# Reviewing a minibinder for a Rhodobacterales amidophosphoribosyltransferase

The starting design is a 71-residue minibinder set against the strands of a Rhodobacterales amidophosphoribosyltransferase, or possibly one domain of it.

Target: MSATNPTTAQAATQTYQAPLRPMSLIGIFKGGDADRILMRNRGGDIVALVEGEPNDGLTLTEAGEGWAMVMEGATIHRLVIG

Starting design: SSLSSEEKKKLIMKQAMEFLVIYLGIEDPKKIKKLEEELEKLFEDFPADNEEVKIELGKNSIEFYIRNKKN

The two are predicted to dock like this:
Amino acid sequence: MSATNPTTAQAATQTYQAPLRPMSLIGIFKGGDADRILMRNRGGDIVALVEGEPNDGLTLTEAGEGWAMVMEGATIHRLVIG
Amino acid sequence: SSLSSEEKKKLIMKQAMEFLVIYLGIEDPKKIKKLEEELEKLFEDFPADNEEVKIELGKNSIEFYIRNKKN
């Protein structure tokens, strides 16, 4: 049974999460032996990916300047910064 | 010499956490702890003294560069 509080709690939660969509690219780490990224998964949780190493059902396959290719099952997502 | 690779990692982790928490607007302690755990994966094999990290900001993201310190 939902009380009357959902709107207040959702507003507070939305304050820090609303501009940040699921399956979004947060950061790209370049310069090492393998590319690495920080992204939001489909549930909005933050996960880190190292190229070729699956995490949370996601695999970073390639990254460049401002973009990353992330495999999720049979789907490949092209994520961009901004 | 005064900072080991582990001490540099901790310093960079601290700086990245402070920055990302503010930039992403994360207030939920569980999500902050999760972010910290994910960042540790990124910096787990952080390089020795001959590399440095540069942080660059995009509109809704950041880029970290790891490059050789000097030549």

The binder's second helix supplies most of the side-chain contacts. Leu35, Leu39, Leu42 and Phe43 cover a hydrophobic patch that includes target Phe29, Leu38 and Ile46, while Glu38 hydrogen-bonds to target Asn55 and the backbone of target Ala48. In the next loop, Asp45 forms a salt bridge with target Arg36. Leu24 in the first helix rests on target Ile26, and Phe64 and Ile66 in the second strand meet target Phe29 and Gly31.

All structures and binding effects here come from computation rather than measurement. Each mutant is compared with the baseline, the best design so far. Residues belong to the binder unless marked as the target's.

## 1. G58P+Y65R

In the G58P+Y65R mutant, the binder's predicted hold on the target is about the same. Beforehand, loop residue Gly58 has no lasting contact, and Tyr65 in the second strand only grazes target Lys30. The mutant cannot be placed reliably, so the tie says little about either swap. Neither is kept.

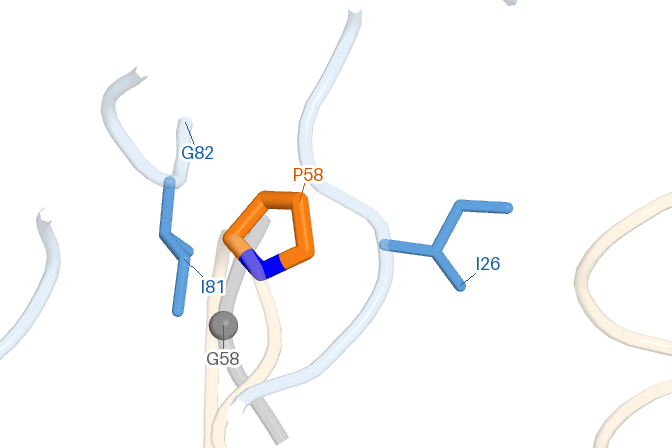
G58P overlaid on the baseline pose near target Ile26, Ile81 and Gly82, with the old side chain gray, the new one orange and the target blue. Here and below, any dashes link polar atoms that lie close in one sampled model; the discussion ignores those that don't recur across predictions.

## 2. D45G+F46Y

The computed verdict on D45G+F46Y is strongly stabilizing for binding. Gly45 gives up the salt bridge to target Arg36, but its loop neighbor becomes a major contact. Where Phe46 had no steady partner, Tyr46 lies against target Phe29, Gly32 and Arg36 and hydrogen-bonds to target Asp33, including its backbone. Glu44 also gains a backbone hydrogen bond to target Arg36.

Tyrosine plausibly suits a site where hydrophobic surface meets a polar loop, and glycine may help it settle there, though their contributions cannot be separated. This mutant becomes the baseline.

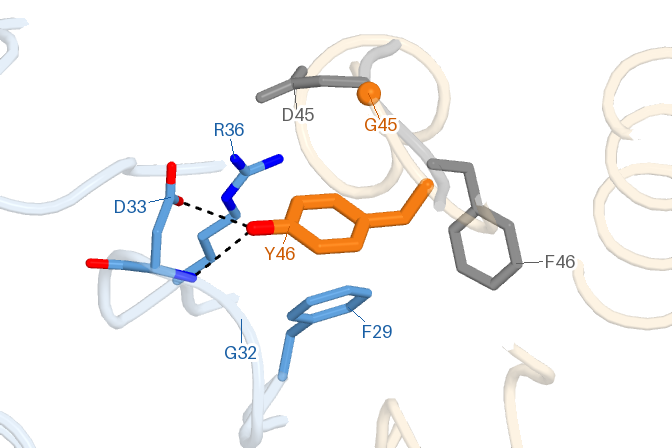
D45G+F46Y beside target Phe29, Gly32, Asp33 and Arg36, with the old binder overlaid on the new pose.

## 3. A16V

The sequence containing A16V is predicted to bind more loosely. Neither alanine nor valine at this first-helix position keeps contact with the target, so the interface offers no explanation. Valine's poorer fit to helices may matter. Ala16 stays.

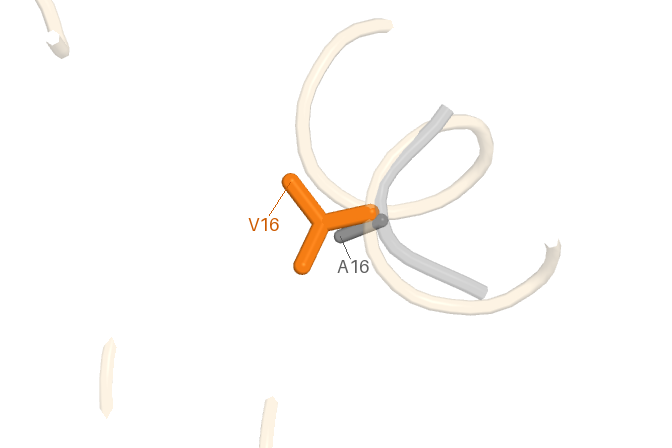
A16V, with no target residue close enough to draw.

## 4. G58P

Once G58P alone is in the sequence, expected affinity is lower. Proline reaches target Ile81, which glycine did not, but the pose shifts. Tyr46 trades its hydrogen bond to the backbone of target Asp33 for one to that of target Lys30, and Glu44 loses its bond to target Arg36. A stiffer loop may seat the binder less well. Gly58 stays.

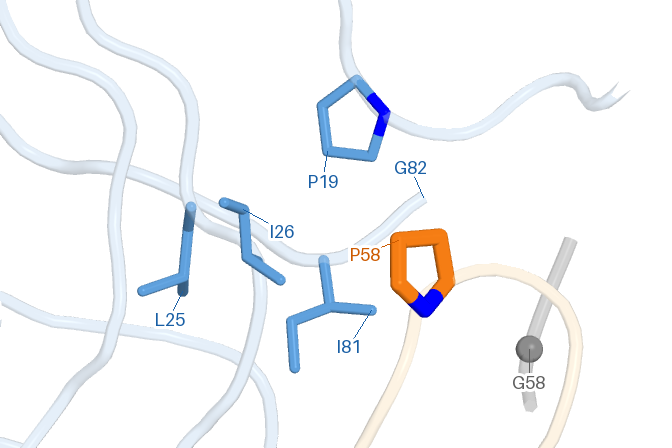
G58P near target Pro19, Leu25, Ile26 and Ile81.

## 5. Y23V

Set against the baseline, the Y23V mutant is a stronger predicted binder. Tyr23, in the first helix, lies against target Tyr16 and Gln17, whereas valine has no regular partner. Leu20 and Leu24 also lose some packing, and Glu38 loses its hydrogen bond to target Asn55. These losses do not explain the gain, but they suggest those contacts are dispensable. Y23V joins the baseline.

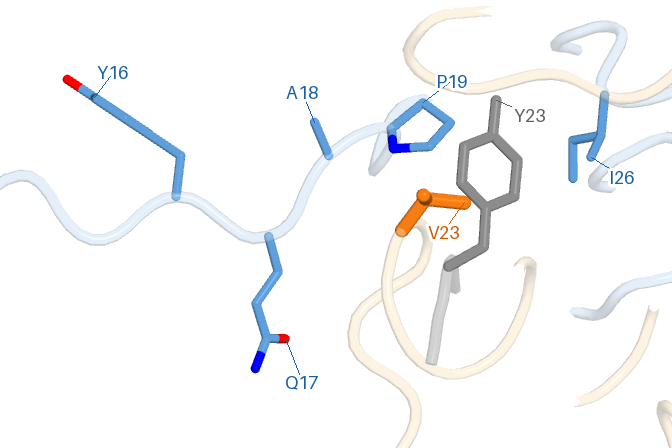
Y23V near target Tyr16, Gln17 and Ala18.

## 6. Y46F+E63I

With Y46F+E63I, the modelled hold on the target is far weaker. Phe46 retains none of tyrosine's packing or its hydrogen bonds to target Asp33. In the second strand, Glu63 had rested on target Ile81, while Ile63 only brushes target Ile28. The pose also moves. The result fits a role for the tyrosine hydroxyl in seating the ring, although E63I may share the cost. Both swaps are dropped.

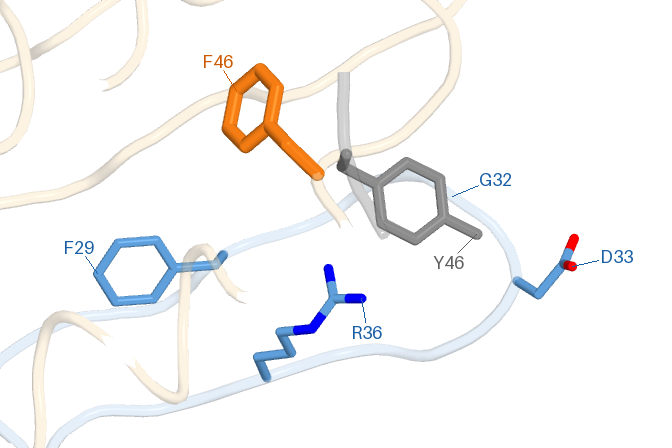
Y46F beside target Phe29, Gly32, Asp33 and Arg36.

## 7. L24P

L24P is computed to be strongly destabilizing for binding. Leucine covers target Ile26, while proline just skims target Gln17. Ile62 also loses a backbone hydrogen bond to target Ile28, part of the pairing between the binder's second strand and the target. Proline removes a hydrophobic contact and probably distorts the end of the first helix. Leu24 stays.

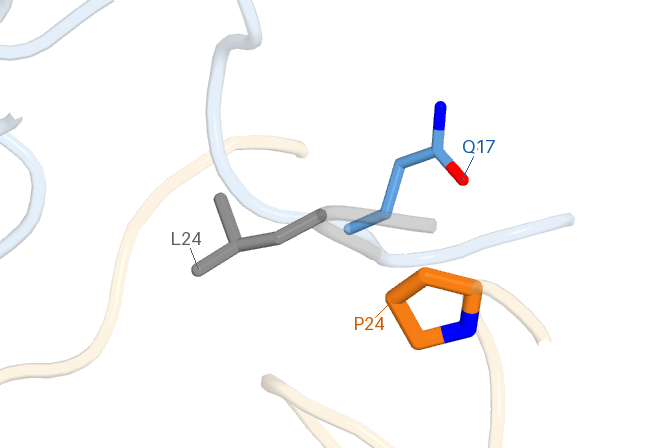
L24P near target Gln17, with the old binder overlaid on the new pose.

## 8. F43L+I62Y

The sequence carrying F43L+I62Y is expected to bind much more loosely. In the baseline, Phe43 in the second helix contacts target Phe29, and Ile62 pairs through its backbone with target Ile26 and Ile28. No dependable pose emerges for the mutant. Losing an aromatic contact or crowding the paired strand could each be responsible. Neither swap is kept.

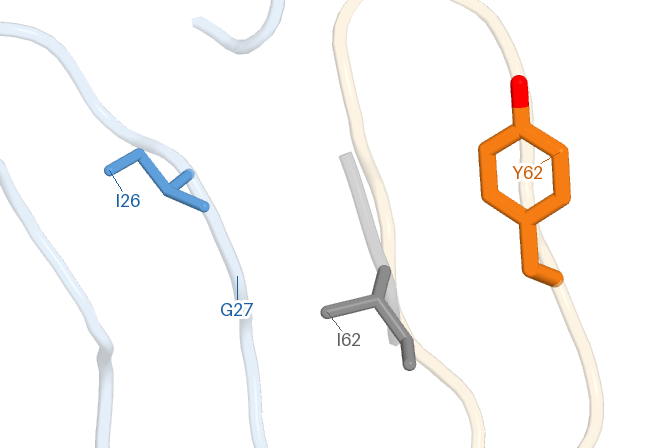
I62Y overlaid on the baseline pose beside target Ile26 and Gly27.

## 9. E38K+E63F

With E38K+E63F in place, predicted affinity is far lower. Glu38 lies on target Val47 and hydrogen-bonds to the backbone of target Ala48; lysine makes only glancing contacts there. Phe63 exchanges target Ile81 for target Ile28 and Lys30. The lost hydrogen bond is a plausible cause, but the pair does not isolate it. The baseline stands.

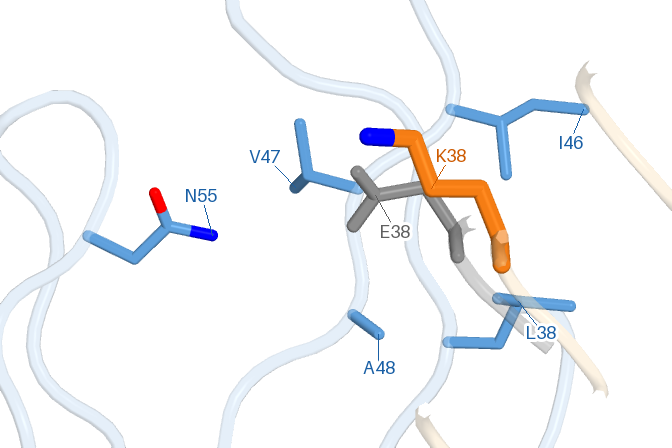
E38K near target Leu38, Ile46, Val47 and Ala48.

## 10. G58P

Against the baseline that now carries Val23, G58P is a much weaker predicted binder. Glycine has no steady contact, and proline scarcely reaches target Tyr16. Elsewhere, Tyr46 comes off target Phe29 and Leu42 off target Ile37. As in mutant 4, stiffening this loop appears to disturb contacts well beyond it. Gly58 stays.

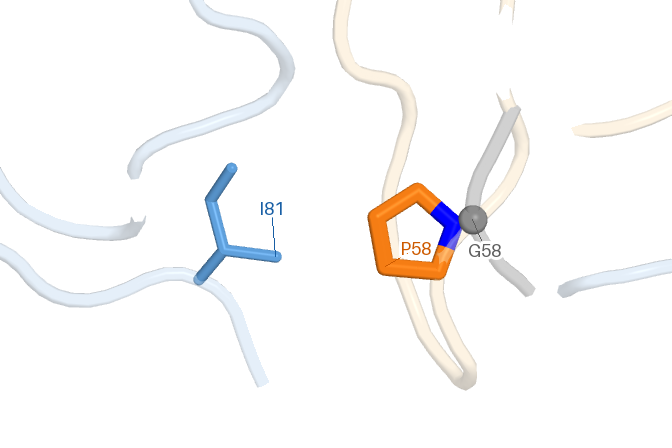
G58P near target Ile81.

## 11. N60P

In the N60P mutant, the computed hold is far weaker. Asn60, in the loop leading into the second strand, rests on target Pro19; proline only grazes target Tyr16. The binder shifts, Ile62 loses its backbone bond to target Ile26, and Glu63 leaves target Ile81. Proline's restricted backbone may misalign the start of the strand. Asn60 stays.

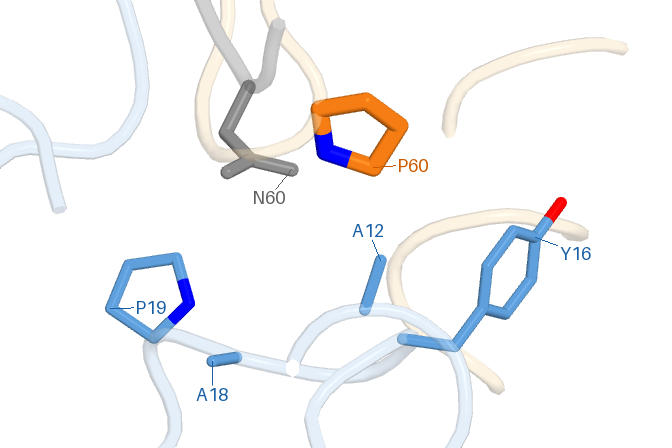
N60P near target Tyr16, Ala18 and Pro19.

## 12. L35D+L42W

The predicted verdict on L35D+L42W is strongly destabilizing. Both leucines face the target from the second helix: Leu35 covers target Ile46, and Leu42 fits among target Phe29, Arg36 and Ile37. The mutant's placement is too uncertain to read contacts from. A charge on hydrophobic surface and an oversized ring are both plausible problems. Both leucines stay.

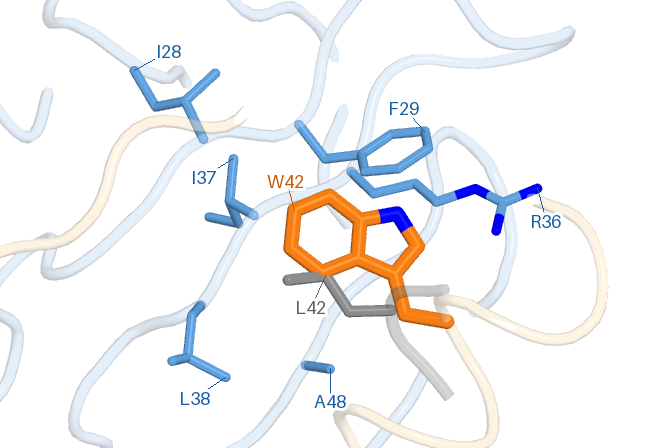
L42W overlaid on the baseline pose among target Phe29, Arg36, Ile37 and Leu38.

## 13. G25T+Y46S

The sequence containing G25T+Y46S binds much more loosely in the prediction. Loop position 25 has no lasting contact with either residue. Ser46 barely reaches target Arg36, losing tyrosine's other packing and its bonds to target Asp33. The backbone bonds from Glu44 to target Arg36 and from Ile62 to target Ile28 also go. Together with mutant 6, this suggests position 46 needs both ring and hydroxyl, though each test includes another swap. Neither change is kept.

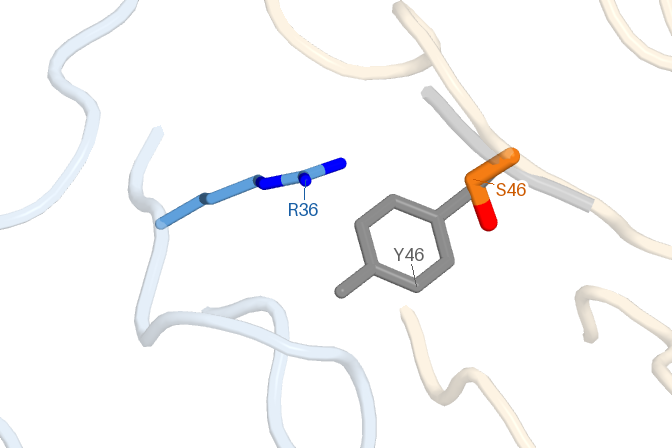
Y46S near target Arg36, with the old binder overlaid on the new pose.

## 14. E38K

Once E38K is introduced alone, modelled affinity is lower. Lysine leans on target Ile46, giving up glutamate's contact with target Val47 and its bond to the backbone of target Ala48. That site probably wants a hydrogen-bond acceptor, which lysine's side chain cannot supply. Glu38 stays.

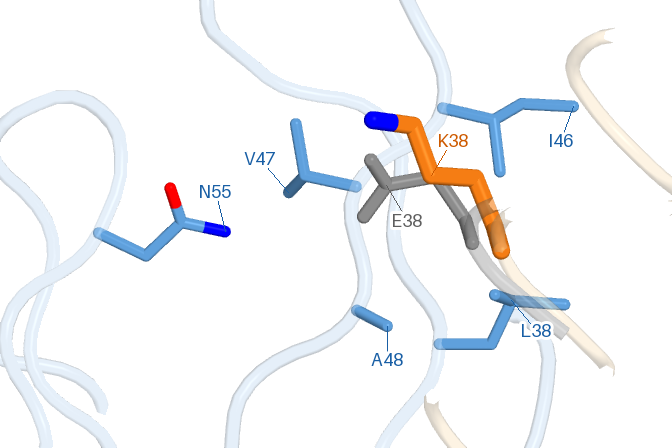
E38K beside target Ile46, Val47, Ala48 and Asn55.

## 15. F64M

Compared with the baseline, F64M is a far weaker computed binder. Methionine keeps this strand position's backbone bonds to target Ile28 and Lys30 and still touches target Phe29, so the contacts do not account for the drop. A rigid ring may fill the space or support the binder's core better than a flexible chain. Phe64 stays.

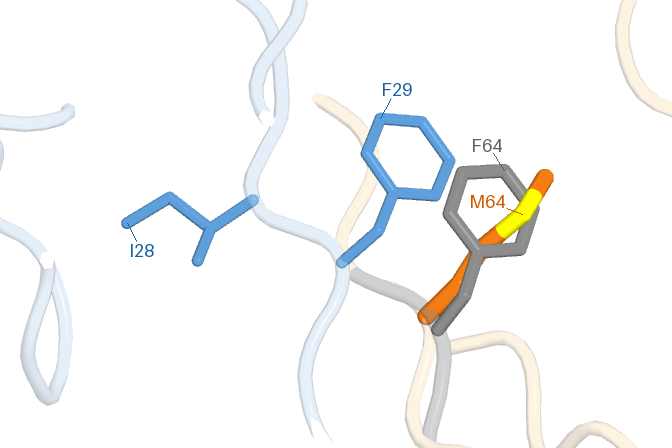
F64M beside target Ile28 and Phe29.

## 16. E56I

In the E56I mutant, the predicted hold is stronger. Neither residue at this first-strand position has a steady target contact. Elsewhere, Lys41 gains target Ala48, and Leu42 moves from target Arg36 and Ile37 onto target Leu38. Tyr46 now packs against target Asp33, losing one hydrogen bond to it but keeping the one to its backbone. The benefit looks indirect, perhaps because isoleucine favors strands and steadies the fold. E56I enters the baseline.

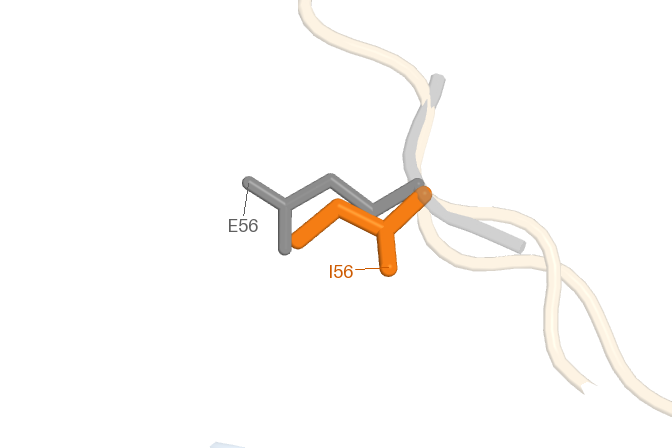
E56I, with no target residue within drawing range.

## 17. E38K+N60P

E38K+N60P is modelled as strongly destabilizing for binding. Lys38 again settles on target Ile46 without the bond to target Ala48. Pro60 lies against target Tyr16 and Pro19, where asparagine only brushed target Ile26, and Ser61 loses its contact with that isoleucine. Each swap was unfavorable alone on the previous baseline, so both probably contribute. Neither is kept.

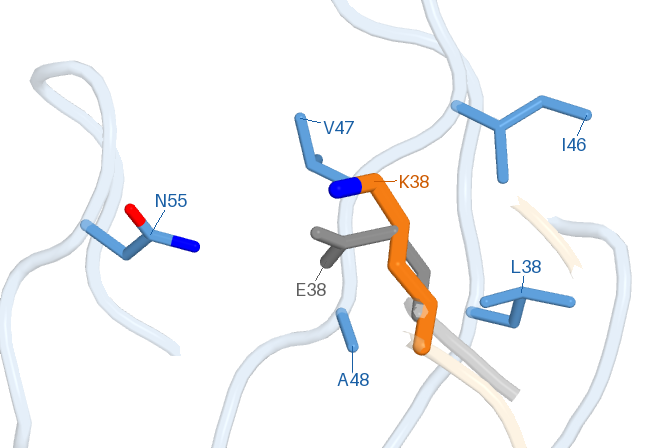
E38K near target Leu38, Ile46, Val47 and Ala48.

## 18. E38D

The sequence with E38D is predicted to bind much more loosely. Aspartate touches target Leu38 and Ala48 but loses the contact with target Val47 and the bond to the backbone of target Ala48. Leu35 also leaves target Ile46, and Leu42 loses its backbone bond to target Arg36. With the charge preserved and the chain one carbon shorter, reach appears to matter. Glu38 stays.

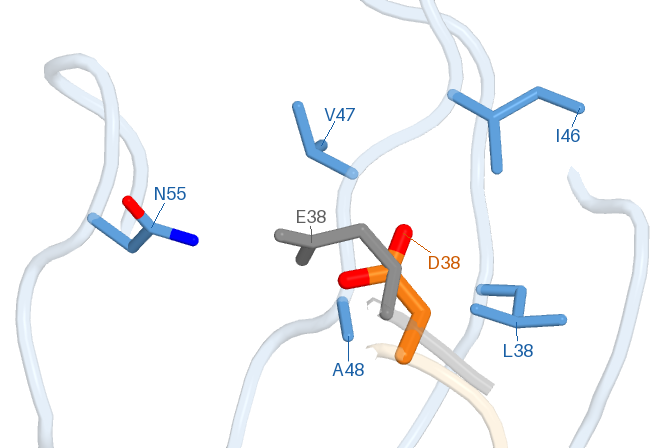
E38D beside target Leu38, Val47 and Ala48.

## 19. K54Y+Y65R

Once K54Y+Y65R is present, expected affinity is far lower. Position 54, in the first strand, has no regular target contact before or after. Arg65 replaces tyrosine's packing against target Lys30 with a salt bridge to target Glu65, while Lys41, Tyr46 and Ser61 each lose a contact. The new ion pair evidently does not compensate, but neither swap can be singled out. The baseline stands.

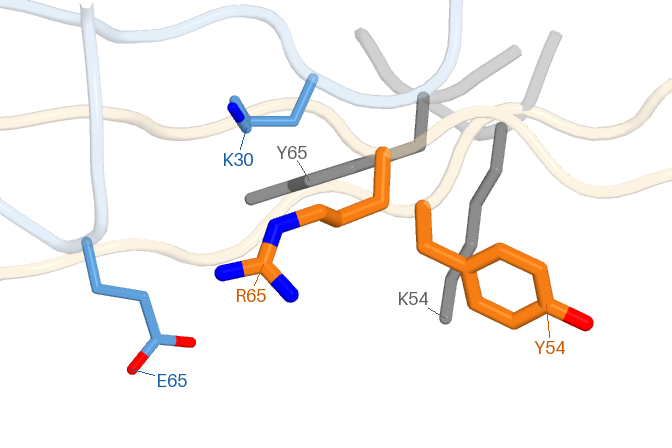
K54Y+Y65R, with target Lys30 and Glu65.

## The final design

The best design carries Y23V+D45G+F46Y+E56I. It is predicted to bind far better than the start, with a confidently modelled interface.

Final design: SSLSSEEKKKLIMKQAMEFLVIVLGIEDPKKIKKLEEELEKLFEGYPADNEEVKIILGKNSIEFYIRNKKN

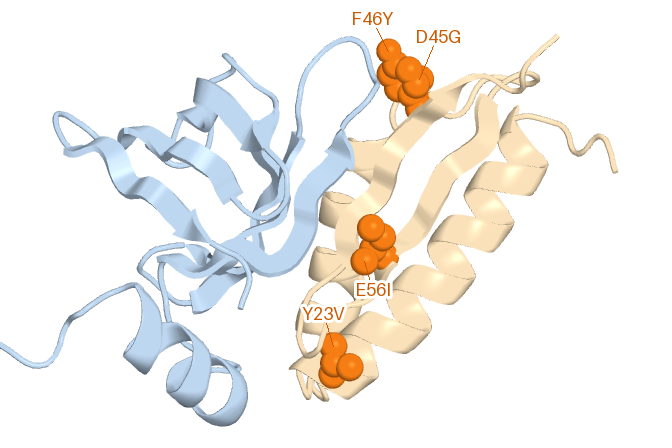
The final complex, with the target pale blue, the binder pale orange and the side chains that differ from the start as orange spheres.

## What this target wants

The predictions favor a strand whose backbone, at Ile62, Phe64 and Ile66, pairs with target Ile26, Ile28 and Lys30. Beside it they favor hydrophobic cover: Leu24 on target Ile26, Leu35 on target Ile46, and Leu42, Phe43 and Phe64 around target Phe29. Position 64 prefers phenylalanine to methionine, while the evidence for 35, 42, 43 and 62 comes only from paired swaps.

Two polar anchors complete the site. Position 38 favors an acceptor with glutamate's reach to the backbone of target Ala48. Position 46 favors tyrosine, alongside Gly45, with its ring against target Phe29 and Arg36 and a hydrogen bond to the backbone of target Asp33. Away from the contacts, Val23 and Ile56 improve predicted binding, and Ala16 fares better than valine.

The predictions argue against proline at 24, 58 or 60, and against lysine or aspartate at 38. They also give little reason to chase salt bridges: the largest gain gives one up, and the mutant that adds one at position 65 fares far worse.